# Substitutions in a nanobody against a DUF1499 protein

The target is a DUF1499 domain-containing protein from Marinicauda. Its site is mostly helical, with a short stretch of strand. No binder here has been made or assayed; structures and binding effects alike are computed.

Target sequence: MTDRPFPLDFSSFTPDPKPRTWLVLPSDFEADAEPDETSSWFEADPQTVLEAFIGAGLDDKRTQLVRRDGLQAELMQKSAIFGFRDYITVEAVSSGAGSQLAVYSRAMVGHWDMNVNKKRVRAWLDETVSRIGAQALGSAK

Starting nanobody: QVQLVESGGGLVQVGGSLRLSCVVSGSVDDIIYIGWYRQAPGKRREMVADIFDSGTIFYAGSVKGRFTISRDNAKKTSYLQMNNVKPEDTGVYYCRLRSDDDYWGQGTQVTVSS

This is the structural model for those sequences.
């Protein structure tokens, strides 16, 4: 109801059945839920990819980091006028020499989100790729 | 209580270098990252570089290989070394300290001339 589990167990949770969510899972991830989208593979360690995603989210409007634990984080974005809160839970997962992400983005009110959660996740994932690519090209140890 | 003060901005010729500084005064709990953002006339403020509490650094693609962010925790100062500057680097550069709260400095103008 008002309890949001954290950490979220992406393998066993049941997504909100209302059309106001977007779920991304890694390609070989065993889960009870069916994802809306399969994660891209990122050429970086899980901590780096998680932080790239957090940075992408915090650069968006009216977005805050609610909590972090290990390789999982939860962000919240408020709507402009009424302050409705959408929550975004992300976990970075090792995948070979790189990583993939599990992302669950959802509105807490309304029946249909007009694809807001889908658009948000895709935008933050695009920025995550940009952050990872920039880091990989210029870094000296 | 918390203040961020940028300095080091000014006029620089294309291909030149400039070093920006951001001094943090006051105490802040649970810092997530400190970073540099910029805003060109008529554009959104955009991320240039940030450094997370873990030490992980990110750069915008447009500044890769040309800019370097660093910090000196003893002096509570972040630096942005800008090398090989281009006209598109012109703008107001802001220091940002992100925790639960979002702290910004006043900005320092960088103008790249040919």
């Amino acid at each position: 109801m008002t309890d949001r589990p954290f950490p979220l167990d992406f393998s066993s949770f049941t997504p909100d059945p209302k059309p106001r969510t977007w779920l991304v899972l890694p390609s070989d991830f065993e889960a009870d839920a069916e994802p809306d989208e399969t994660s891209s593979w990122f050429e970086a360690d899980p901590q780096t990819v998680l932080e790239a995603f957090i940075g992408a989210g915090l650069d968006d409007k009216r977005t805050q980091l609610v909590r972090r634990d290990g390789l999982q984080a939860e962000l919240m974005q408020k709507s402009a006028i009424f302050g409705f809160r959408d929550y975004i839970t992300v976990e970075a997962v090792s995948s070979g020499a790189g990583s993939q992400l599990a992302v669950y983005s959802r509105a807490m009110v309304g029946h249909w989100d007009m694809n807001v959660n889908k658009k948000r996740v895709r935008a933050w994932l695009d920025e995550t790729v940009s952050r990872i690519g920039a880091q990989a090209l210029g870094s000296a140890k | 209580q918390v203040q961020l003060v940028e300095s080091g901005g000014g006029l620089v010729q294309v291909g030149g270098s400039l070093r920006l500084s951001c001094v943090v005064s006051g105490s802040v709990d649970d810092i997530i990252y400190i970073g540099w953002y910029r805003q060109a006339p008529g554009k959104r403020r955009e991320m240039v570089a940030d450094i997370f509490d873990s030490g992980t650094i990110f750069y915008a693609g447009s500044v890769k290989g040309r800019f370097t962010i660093s910090r000196d925790n003893a002096k509570k100062t972040s630096y942005l070394q800008m090398n090989n500057v281009k006209p598109e680097d012109t703008g107001v550069y802001y220091c940002r300290l992100r925790s639960d709260d979002d702290y910004w400095g006043q900005g320092t103008q960088v103008t790249v001339s040919s």

Numbering is sequential along each chain, without an antibody scheme. Substitutions always refer to the binder, and each variant is compared with the template, the best design so far.

## I32N

Taken on its own, I32N is predicted to be roughly binding-neutral. Ile32 in CDR1 rests against target Leu58 and Leu65, whereas polar asparagine makes no steady contact. Binder Asp53 also loses its salt bridge to target Arg68. Neither contact seems essential, and the template stays.

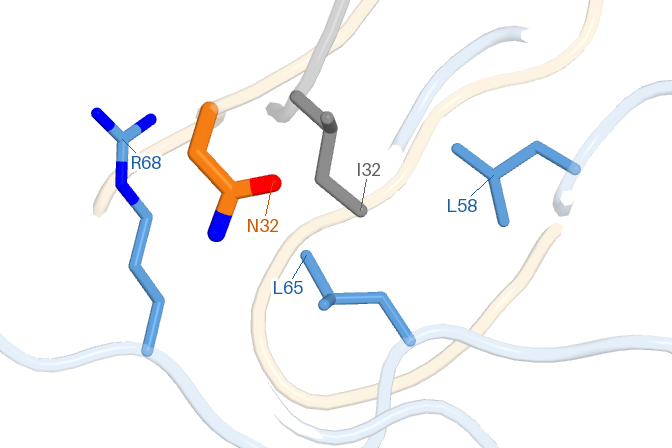
I32N near target Leu58, Leu65 and Arg68, with the old side chain gray, the new one orange and target residues blue. In every panel, a dashed line is a polar contact in that particular model; only those that persist from model to model count as bonds in the text.

## I32Y + T56Q + F58H + R96Y

The predicted outcome is a large loss, with no reliable binding arrangement. In the template, CDR2 Phe58 lies against target Thr48, Glu51, Ala52, Arg131 and Gln135, and CDR3 Arg96 pairs with target Asp59. Losing that packing or that charge could be costly, but the four substitutions cannot be separated.

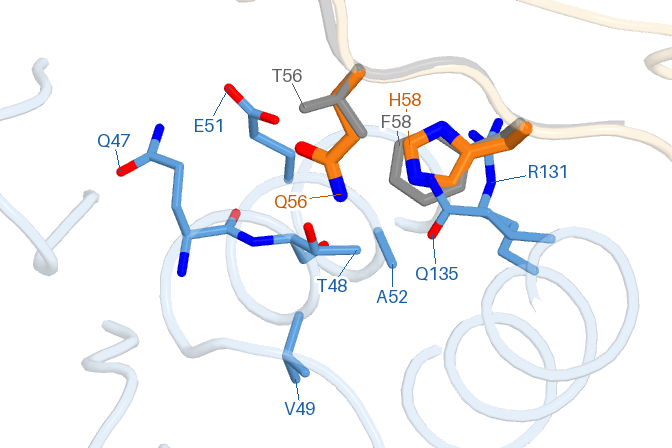
F58H and T56Q, overlaid on the template's pose, near target Thr48, Glu51 and Arg131.

## I31W + T56Q + I57F + F58Q

This variant engages the target far less strongly in the model, and its placement is uncertain. Ile31 only grazes target Arg68, while Thr56 and the Ile57 backbone hydrogen-bond to target Glu51 and Gln135, respectively. Exchanging the broad Phe58 ring for a flexible amide is one plausible cause.

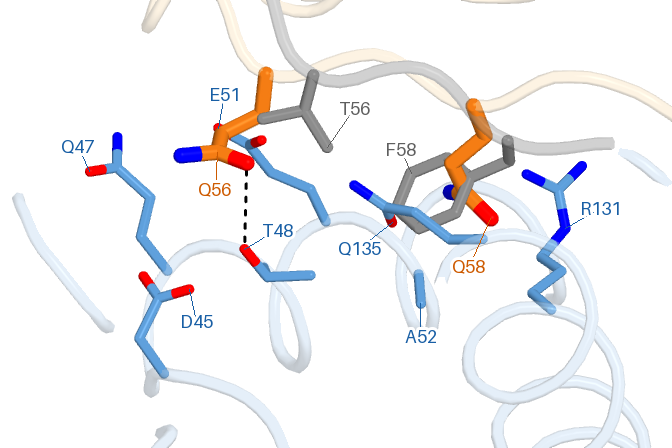
F58Q and T56Q near target Thr48, Glu51, Ala52 and Arg131.

## Y33K + D53Y + T56L + Y59F

These substitutions are expected to make binding much weaker. Position 33 in CDR1 trades packing on target Leu58 for a salt bridge to Asp59, but brings positive charge near target Arg131. Tyr53 loses the Arg68 salt bridge, and Leu56 replaces a hydrogen bond with packing on target Gln47 and Glu51. The new contacts evidently do not compensate.

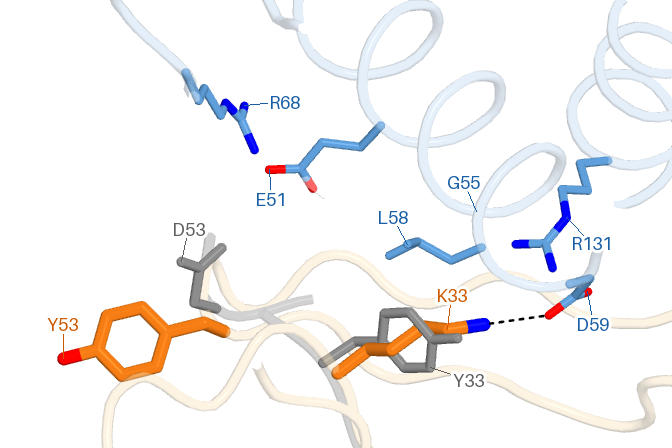
Y33K and D53Y near target Leu58, Asp59, Arg68 and Arg131.

## D29S + D100L

Taken as a pair, D29S + D100L is predicted to favor binding and becomes the template. Position 29 in CDR1 makes no steady contact, and position 100 in CDR3 only brushes target Gln64 and Leu65, before and after. Binder Thr56 gains packing on target Thr48, while Asp53 loses both its Arg68 salt bridge and its unfavorable approach to Glu51. Shedding two negative charges may suit this acidic site, although the contacts give no clear explanation.

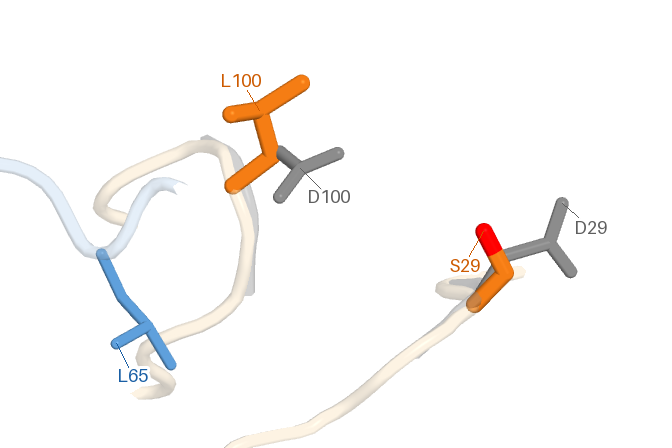
D100L and D29S, with target Leu65.

## Y33F

The computed outcome for Y33F is a gain, and it is carried forward. In the current template, Tyr33 contacts target Leu58 and hydrogen-bonds to Asp59. Phenylalanine keeps the Leu58 contact without the hydroxyl, and Thr56 loses its packing on target Thr48. The ring, a good match for a nonpolar leucine, seems to be the useful part.

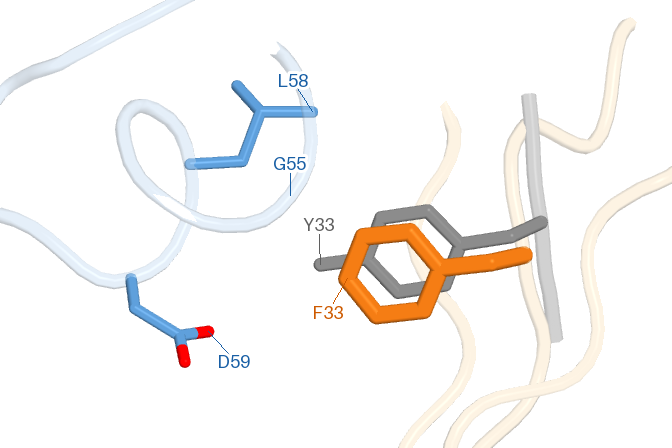
Y33F near target Gly55, Leu58 and Asp59.

## I32D + D53Q

This variant binds far less strongly in the prediction. Asp32 scarcely reaches target Leu58 and Leu65, and Gln53 has no steady partner. Because asparagine at 32 is tolerated, lost packing alone is a poor explanation. A charge beside the leucines may be the problem, though D53Q could contribute.

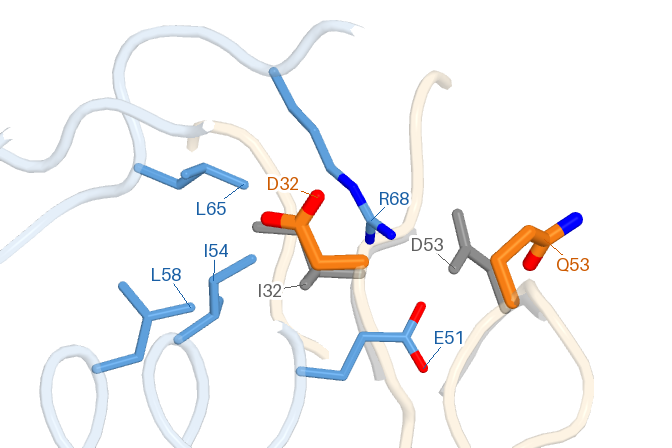
I32D and D53Q near target Glu51, Leu58, Leu65 and Arg68.

## I34T + T56I + S99A + L100V

Adding these substitutions is expected to make binding tighter, and all four enter the template. Position 56 in CDR2 gives up its hydrogen bond to target Glu51, and isoleucine instead lies against target Gln47 and Thr48. Positions 34 and 99 make no steady contact, and 100 still skims target Gln64. The new packing is the visible change, but T56I is not isolated, and leucine also packs here in a much poorer variant.

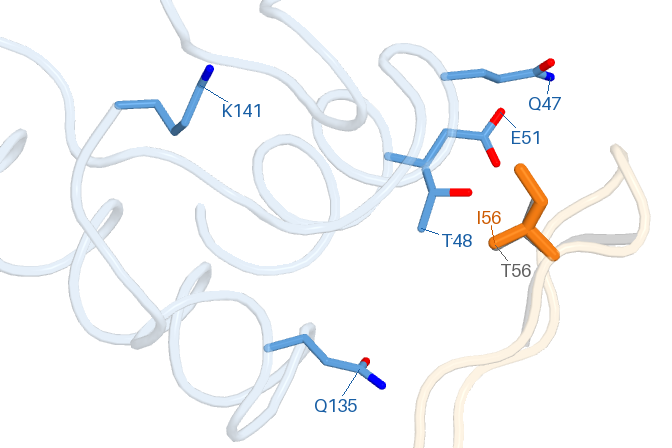
T56I near target Gln47, Thr48 and Glu51.

## S54Y

Alone, S54Y is predicted to disfavor binding strongly. Ser54 in CDR2 hydrogen-bonds to target Glu51, whereas tyrosine makes only glancing contact with Gln47 and Glu51. New packing between binder Tyr59 and target Ala136 does not offset this. A short side chain probably places its hydroxyl where the carboxylate can accept it.

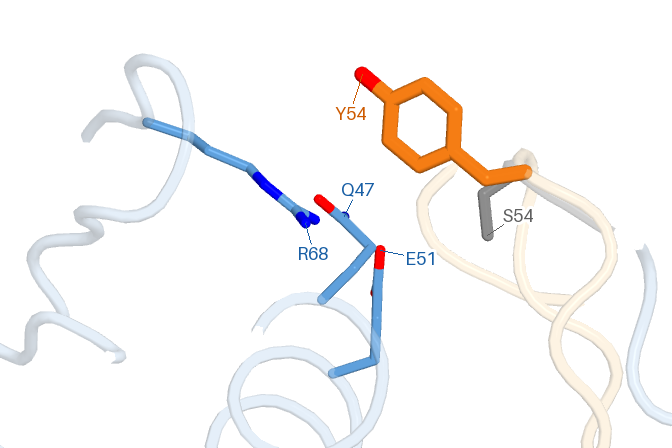
S54Y near target Gln47, Glu51 and Arg68.

## F33L + I56E + Y59F + V100L

The modelled result is a large loss. Leu33 retains little of the ring's contact with target Leu58. Glu56 hydrogen-bonds to target Thr48, but sacrifices packing and sits near the like-charged Asp45. Positions 59 and 100 remain peripheral, so the first two substitutions are the likelier causes.

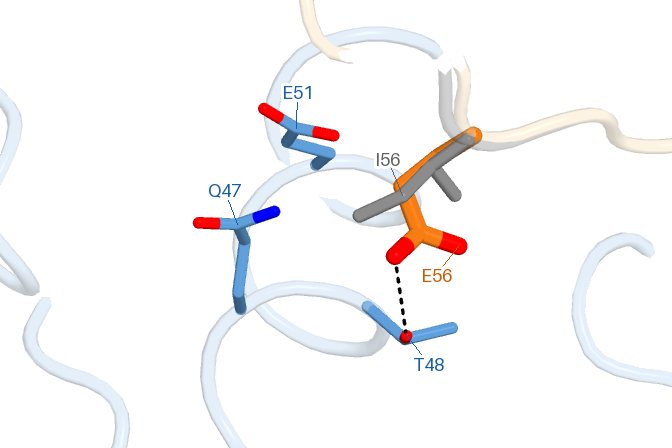
I56E near target Gln47, Thr48 and Glu51.

## F52I + F58T + R96Y + R98I

Predicted engagement is far weaker than the template's, and no dependable complex emerges. The substitutions remove two CDR2 rings, including Phe52 against target Glu51, and two CDR3 arginines. Arg96 and Arg98 donate hydrogen bonds to the target backbone at Leu58 and Thr63, respectively. With so much removed, no single loss can be blamed.

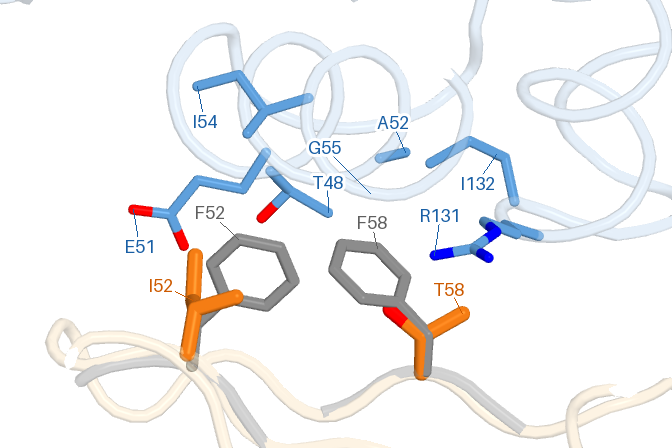
F58T and F52I, overlaid on the template's pose, near target Glu51, Ala52 and Arg131.

## I32A + R96Q

This pair is expected to weaken binding greatly, and the model cannot place the binder with confidence. Alanine offers little surface to the target leucines, and glutamine cannot reproduce the salt bridge to target Asp59. The tolerance of I32N points toward R96Q, without proving it responsible.

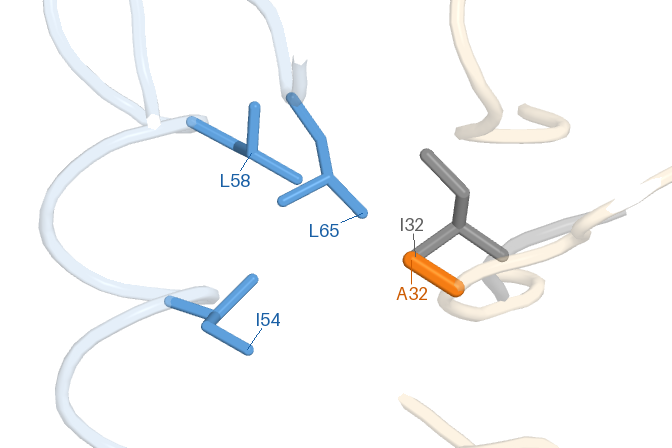
I32A near target Ile54, Leu58 and Leu65.

## I32P

By itself, I32P is computed to disfavor binding sharply. Proline keeps contact with target Leu65 but loses Leu58, while binder Asp53 pairs with target Arg68 and approaches Glu51. Asparagine loses both leucine contacts at no apparent cost, so proline's constrained backbone may be distorting CDR1.

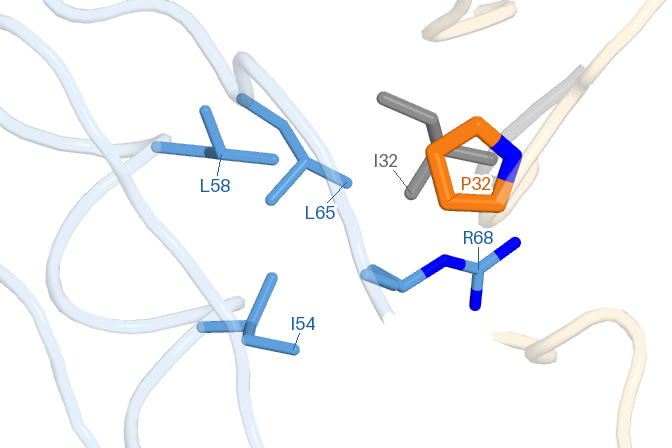
I32P near target Leu58, Leu65 and Arg68.

## F33H + I56P + Y59H + R98W

The predicted outcome is a large loss, with no trustworthy docking geometry. Histidine puts a more polar ring where Phe33 meets target Leu58, and proline may strain CDR2. Tryptophan lacks the flexibility with which Arg98 both lies along target Leu58 and reaches the Thr63 backbone. Any of these could contribute.

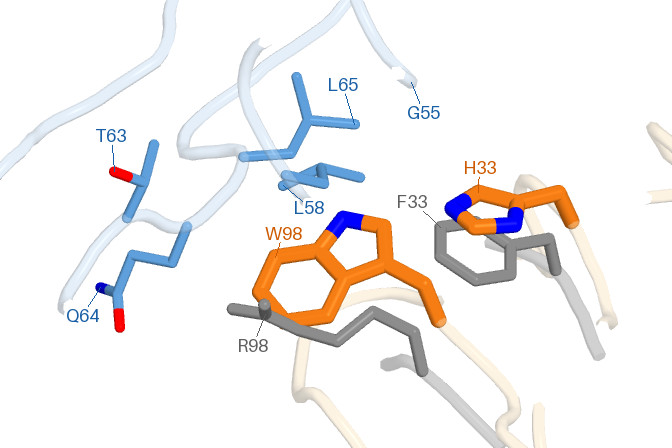
R98W and F33H near target Leu58, Thr63 and Leu65.

## S54K + F58L

This variant engages the target much less strongly in the model. Lys54 loses the hydrogen bond to target Glu51 and approaches positively charged Arg68. Leu58 of the binder retains only target Ala52 from the ring's broad footprint. New hydrogen bonds from binder Arg98 and the Val100 backbone fail to compensate.

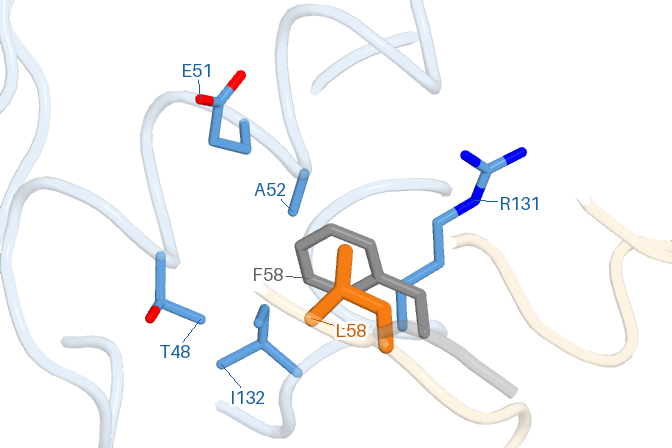
F58L near target Thr48, Glu51, Ala52 and Arg131.

## The resulting design

The best design carries D29S + Y33F + I34T + T56I + S99A + D100V. It is predicted to bind far better than the starting nanobody, with a confidently modelled interface.

Final sequence: QVQLVESGGGLVQVGGSLRLSCVVSGSVSDIIFTGWYRQAPGKRREMVADIFDSGIIFYAGSVKGRFTISRDNAKKTSYLQMNNVKPEDTGVYYCRLRAVDDYWGQGTQVTVSS

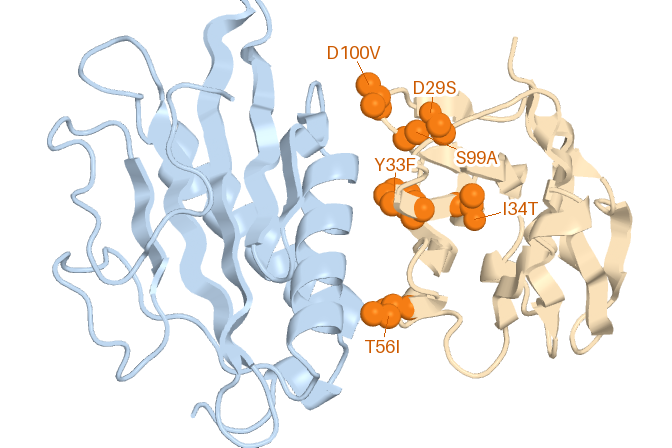
The final complex, with the target pale blue, the binder pale orange and side chains that differ from the start as orange spheres.

## What the target asks of a binder

The predictions favor phenylalanine at binder position 33 against target Leu58, and a small hydrogen-bond donor, serine, at 54 facing Glu51. Single substitutions support both. Position 32 accepts isoleucine or asparagine.

Evidence from combined substitutions favors keeping Phe52, Ile56 and Phe58 against the target helix, Arg96 paired with target Asp59, and Arg98 reaching the Thr63 backbone. Binder Tyr37 contacts target Asp59, and Met47 and Asp50 meet target Arg131, but these three are never varied.

The predictions disfavor proline at 32 and tyrosine at 54. More tentatively, they warn against negative charge at 32 or 56, lysine at 33 or 54, and loss of the Phe58 ring or the Arg96 charge.